# Reading a nanobody interface, mutant by mutant

The target is a bacterial phosphomevalonate dehydratase small subunit-like domain-containing protein: MSDKILIKGRGALGGKAEGRAMVCPESIQGWAGIDDETGEIIEQGHSLEGKSINDAVVILPGSKGSNGWSCHFHATKIKGTHPAAWIFTKVDSRAGVAIAVEDIPAVTDLDQDPFELINTGDWVKVDGDRGIVEVIPHDKK

The starting binder is a 115-residue nanobody: QLQLVESGGGLVQAGGSMRLSCAASRNIEDYIMGWHRQAPGKQRELVAKIGFNTTYYADSVKGRFTISRDNTKNTVYLQMNSLKVEDTAVYYCAAWEVLNPKRYWGQGTQVTVSS

Residues are numbered sequentially along each chain, not by an antibody scheme. The site spans target strands bearing Glu18, Arg20, Met22 and Trp123, and target loops bearing Ser52, Asn54, Asp55 and Gly80. The nanobody meets it mainly through two binding loops, CDR2 and CDR3.

All structures and changes in binding described here are computed, not measured. Each mutant is compared with its parent, the best design so far.

## 1. Val98→His

Could you tell me whether Val98→His improves affinity for the target?

Yes, predicted affinity improves. In CDR3, valine touches target Arg20, Asp55 and Ala56, whereas histidine keeps only Arg20. Binder Tyr56 gains target His82, and binder Trp96 leaves target Asn54. The contacts do not readily explain the gain, though a polar residue may suit these charged surroundings. This mutant becomes the parent.

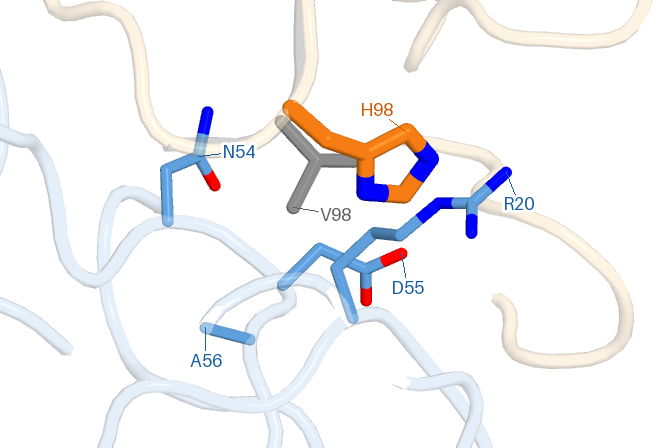
Val98→His beside target Arg20 and Asp55, with the old side chain gray, the new one orange and target residues blue. Dashes in these pictures mark polar contacts in a single prediction; a bond that most other predictions lack is treated as absent in the text.

## 2. Asn53→Ser, Tyr56→Phe and His98→Gln

Which direction does binding move with Asn53→Ser, Tyr56→Phe and His98→Gln together?

Upward, in the prediction. In CDR2, Asn53 hydrogen-bonds to target Glu18; serine bonds to that residue's backbone and rests against target Ala17. The ring at binder position 56 shifts from target His82 to Gly80, and binder Gln98 reaches target Trp123 as well as Arg20. Binder Phe52 gains a backbone hydrogen bond to target Asp55.

This comparison alone cannot credit any one mutation. All three are carried forward.

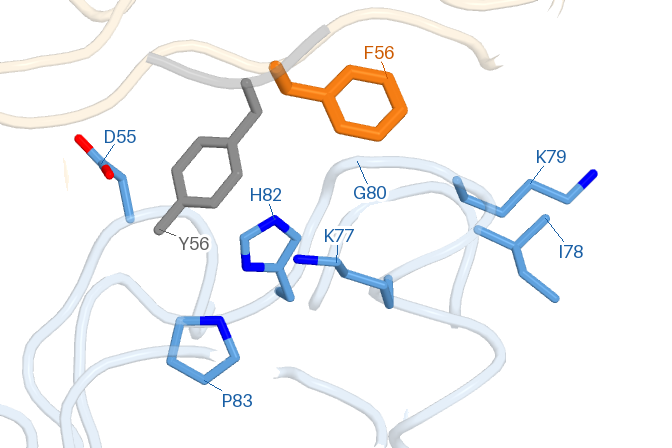
Tyr56→Phe near target Lys79, Gly80 and His82.

## 3. Ser53→Arg, Phe56→Leu and Leu99→Phe

What do Ser53→Arg, Phe56→Leu and Leu99→Phe do to the interaction?

They are predicted to loosen it. Arginine trades serine's bond to the target Glu18 backbone for a salt bridge with its side chain. Leu56 only grazes target Gly80, where the ring sits in the parent. Phe99 adds target Ala21, Ala56 and Thr120 to leucine's contacts.

The CDR2 losses may outweigh these additions, but the effects cannot be separated. The parent stays.

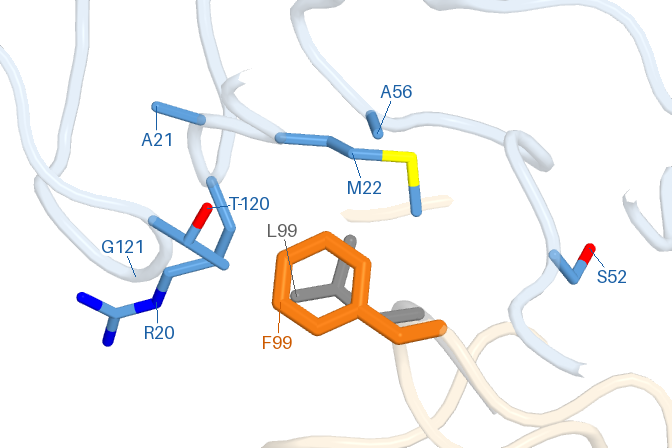
Leu99→Phe among target Arg20, Ala21, Met22 and Thr120.

## 4. Ser53→Asn

What is the verdict on Ser53→Asn?

Detrimental to predicted binding. Asparagine still hydrogen-bonds to target Glu18, but gives up serine's hold on that residue's backbone and on Ala17. Binder Phe52 also loses its backbone bond to target Asp55. This reversal isolates serine as a contributor to mutant 2, perhaps because a shorter side chain lets CDR2 settle closer. Ser53 is kept.

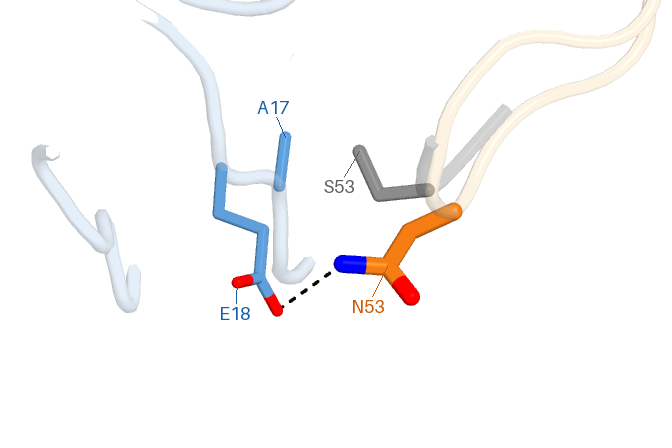
Ser53→Asn beside target Ala17 and Glu18.

## 5. Leu99→Trp

Does the nanobody bind the target better with Leu99→Trp?

No, modelled binding is about the same. Leucine lies against target Arg20 and Met22; tryptophan leaves Arg20 and reaches target Lys51, Thr120 and Gly121. Both keep the Met22 contact and a main-chain hydrogen bond with target Ser52, which may matter more than size. The parent is unchanged.

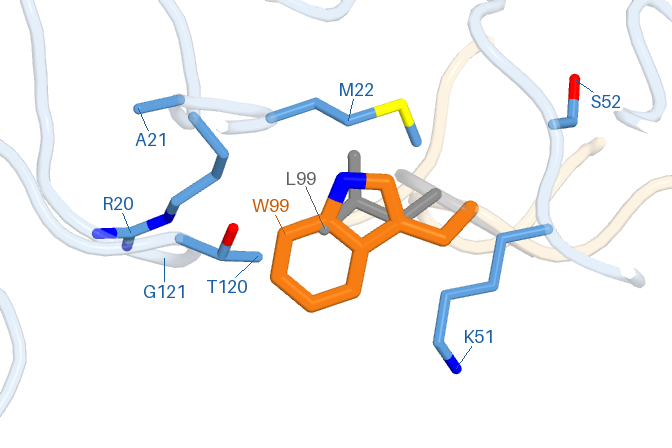
Leu99→Trp near target Met22, Lys51, Thr120 and Gly121.

## 6. Asn100→Asp

Any binding penalty from Asn100→Asp?

None is predicted, and no bonus either. Either residue at this CDR3 position merely brushes target Ser52, so the new charge probably has little to act on. Asn100 stays.

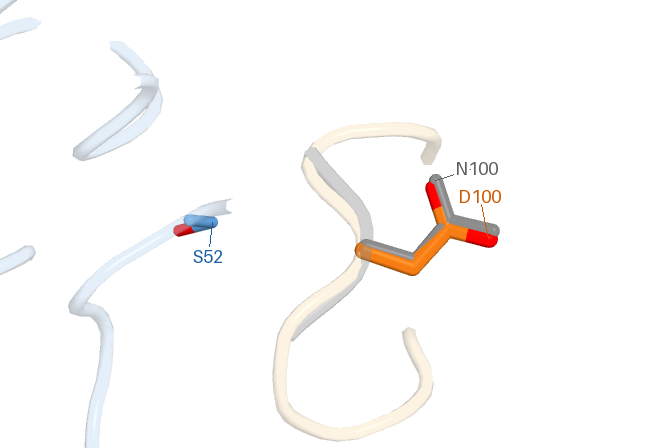
Asn100→Asp beside target Ser52.

## 7. Ser53→Gly

Would you say Ser53→Gly improves affinity?

No, predicted affinity drops sharply. Serine contacts target Ala17 and the Glu18 backbone, but the glycine mutant cannot be placed reliably on the target, so its contacts are unknown. Removing the hydroxyl and making the loop more flexible could both contribute. The parent keeps serine.

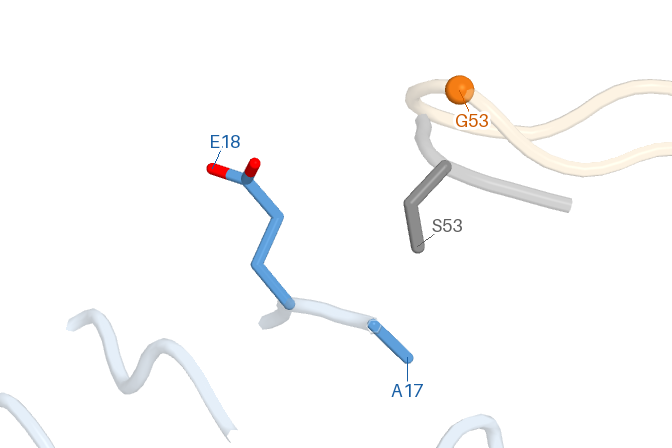
Ser53→Gly, laid onto the parent's pose, beside target Ala17 and Glu18.

## 8. Arg103→Pro

Which way does binding move with Arg103→Pro?

Upward, as computed. Arginine hydrogen-bonds to the backbone of target Glu37, while proline makes no lasting contact with the target. The contacts therefore do not explain the gain; proline might restrain CDR3 in a useful shape. Pro103 joins the parent.

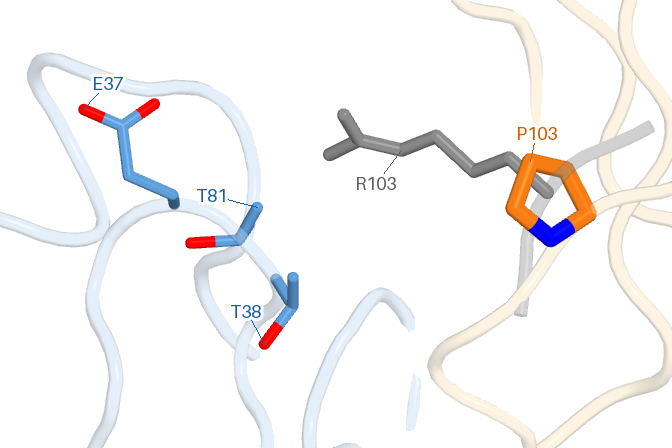
Arg103→Pro with target Glu37, Thr38 and Thr81.

## 9. Gln98→Asn

Can you say what Gln98→Asn does to the interaction?

Nothing notable; the predicted interaction holds. Both amides lie against target Arg20, suggesting that this contact tolerates a side chain one carbon shorter. The parent retains Gln98.

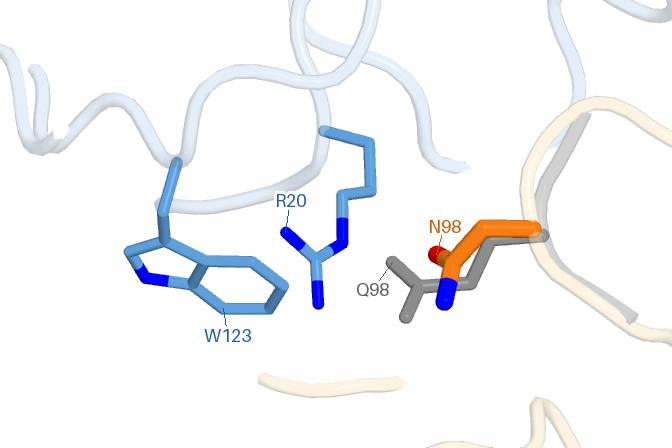
Gln98→Asn near target Arg20 and Trp123.

## 10. Phe52→Trp

Your verdict on Phe52→Trp?

Beneficial, by prediction. Tryptophan preserves phenylalanine's contact with target Trp123 and its backbone bond to target Asp55, and also reaches target Glu18. Binder Ser53 and Thr54 gain backbone hydrogen bonds to that same aspartate. The larger ring plausibly covers more surface while seating CDR2 around the carboxylate. This mutant becomes the parent.

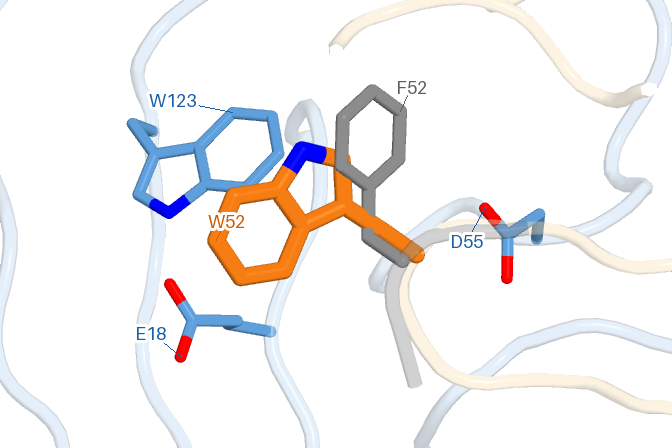
Phe52→Trp among target Glu18, Asp55 and Trp123.

## 11. Gly51→Ser

Does the nanobody bind better with Gly51→Ser?

No, it is predicted to bind far worse. Glycine scarcely meets target Asp55, whereas serine presses against it. Binder Lys49 gains a salt bridge to that aspartate, but binder Trp52 and Ser53 lose their backbone bonds to it, and Trp52 leaves target Glu18. Even a small side chain seems to crowd the loop's fit. Gly51 stays.

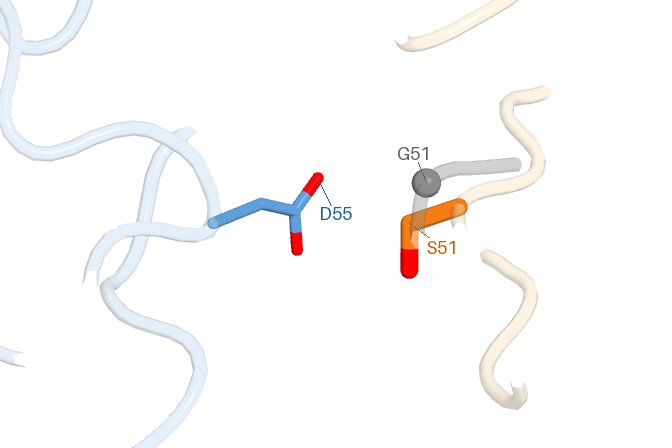
Gly51→Ser beside target Asp55.

## 12. Leu99→Tyr

Is there a binding penalty from Leu99→Tyr?

None is expected, nor any bonus. Tyrosine keeps leucine's contacts, extends to target Lys51 and Thr120, and hydrogen-bonds to the backbones of target Ala21 and Gly121. Meanwhile, binder Gln98 exchanges a bond to target Asp55 for one to the Asn54 backbone. As with tryptophan, a wider footprint brings no clear advantage, and Leu99 remains.

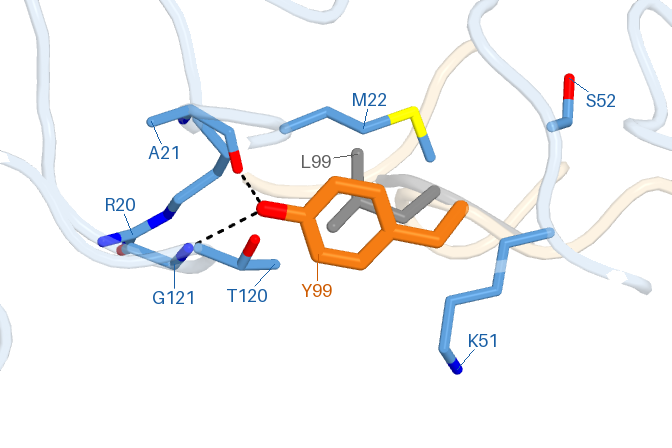
Leu99→Tyr among target Ala21, Met22, Thr120 and Gly121.

## 13. Asn100→Thr

Could you say whether Asn100→Thr improves affinity?

No, computed affinity is steady. Threonine, like asparagine, only skims target Ser52. A salt bridge appears elsewhere, between binder Asp30 and target Lys141, without evident benefit. The parent stands.

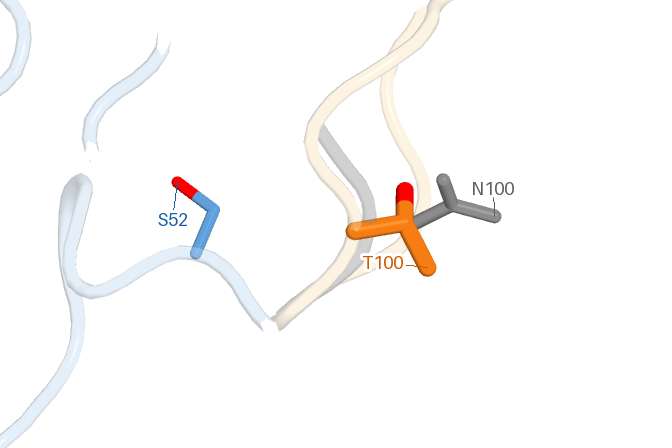
Asn100→Thr beside target Ser52.

## 14. Thr54→Tyr

In which direction does Thr54→Tyr move binding?

Downward, as modelled. Threonine hydrogen-bonds to target Asp55 through both backbone and side chain, and touches target His82 and Ala84. Tyrosine still touches Asp55 and His82, but bonds to target Asn54 instead; binder Ser53 also loses its backbone bond to Asp55. The long ring probably carries the hydroxyl too far to replace threonine's. Thr54 is kept.

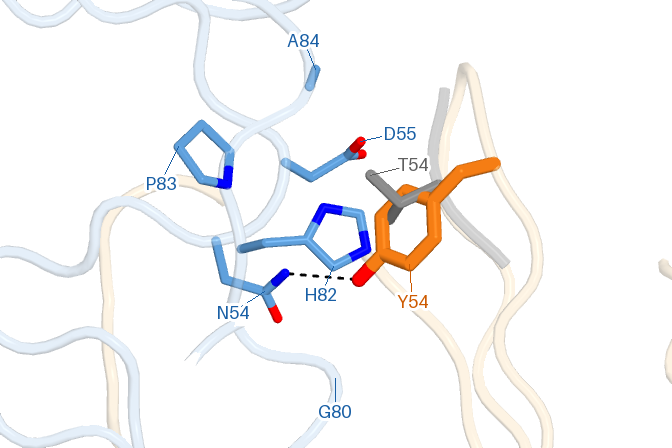
Thr54→Tyr near target Asn54, Asp55, His82 and Ala84.

## 15. Ser53→Asp

What does Ser53→Asp do to the interaction?

It loosens the predicted interaction. Aspartate retains serine's contacts with target Ala17 and the Glu18 backbone, but puts a negative charge near that glutamate. The backbone bonds from binder positions 53 and 54 to target Asp55 disappear, suggesting that repulsion unsettles the loop. Ser53 remains.

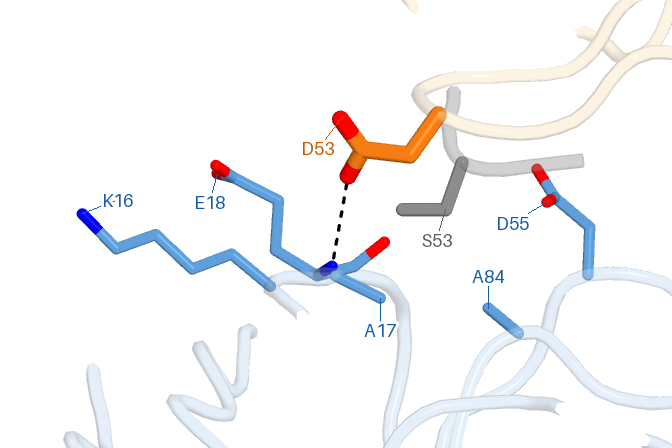
Ser53→Asp among target Ala17, Glu18 and Asp55.

## 16. Phe56→Tyr

What is the verdict on Phe56→Tyr?

Neutral for predicted binding. Both rings rest on target Lys79 and Gly80 at the end of a helix, although tyrosine loses target Ile78. The hydroxyl appears to matter little, and the parent keeps Phe56.

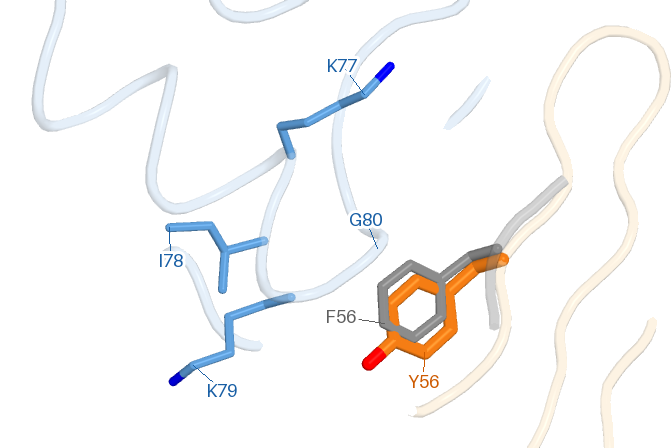
Phe56→Tyr beside target Ile78, Lys79 and Gly80.

## The resulting design and the target's preferences

The best design overall is mutant 10: QLQLVESGGGLVQAGGSMRLSCAASRNIEDYIMGWHRQAPGKQRELVAKIGWSTTFYADSVKGRFTISRDNTKNTVYLQMNSLKVEDTAVYYCAAWEQLNPKPYWGQGTQVTVSS

It carries Phe52→Trp, Asn53→Ser, Tyr56→Phe, Val98→Gln (by way of histidine) and Arg103→Pro. Its predicted binding is far better than the starting design's, and its interface is modelled with confidence.

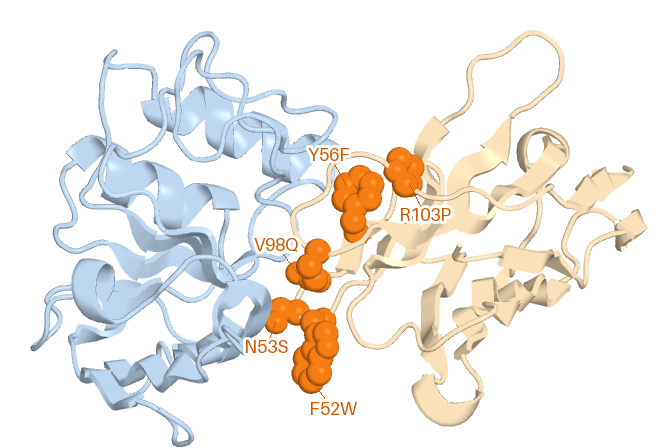
The final complex, with the target pale blue, the binder pale orange and side chains that differ from the start as orange spheres.

The predictions favor a CDR2 fitted closely around target Asp55. In the binder, that means glycine at 51, tryptophan at 52 against target Glu18 and Trp123, and the small hydroxyl-bearing residues Ser53 and Thr54. Either phenylalanine or tyrosine serves at 56. Binder Asp30 pairs with target Arg20, while binder Ile32 and Lys49 engage target Asn54, though no mutant tests these positions.

CDR3 appears more tolerant. Histidine outperforms valine at 98, and glutamine and asparagine do about equally well, suggesting a preference for a polar side chain. Leucine suffices at 99, where it touches target Met22 and pairs its backbone with target Ser52. Position 100 accepts each small polar residue tried, and proline is favored over arginine at 103.

The predictions argue against adding a side chain at binder position 51, placing glycine, asparagine or aspartate at 53, or putting a bulky ring at 54. They favor preserving CDR2's backbone hydrogen bonds to target Asp55 over gaining a salt bridge or extra contact surface at their expense.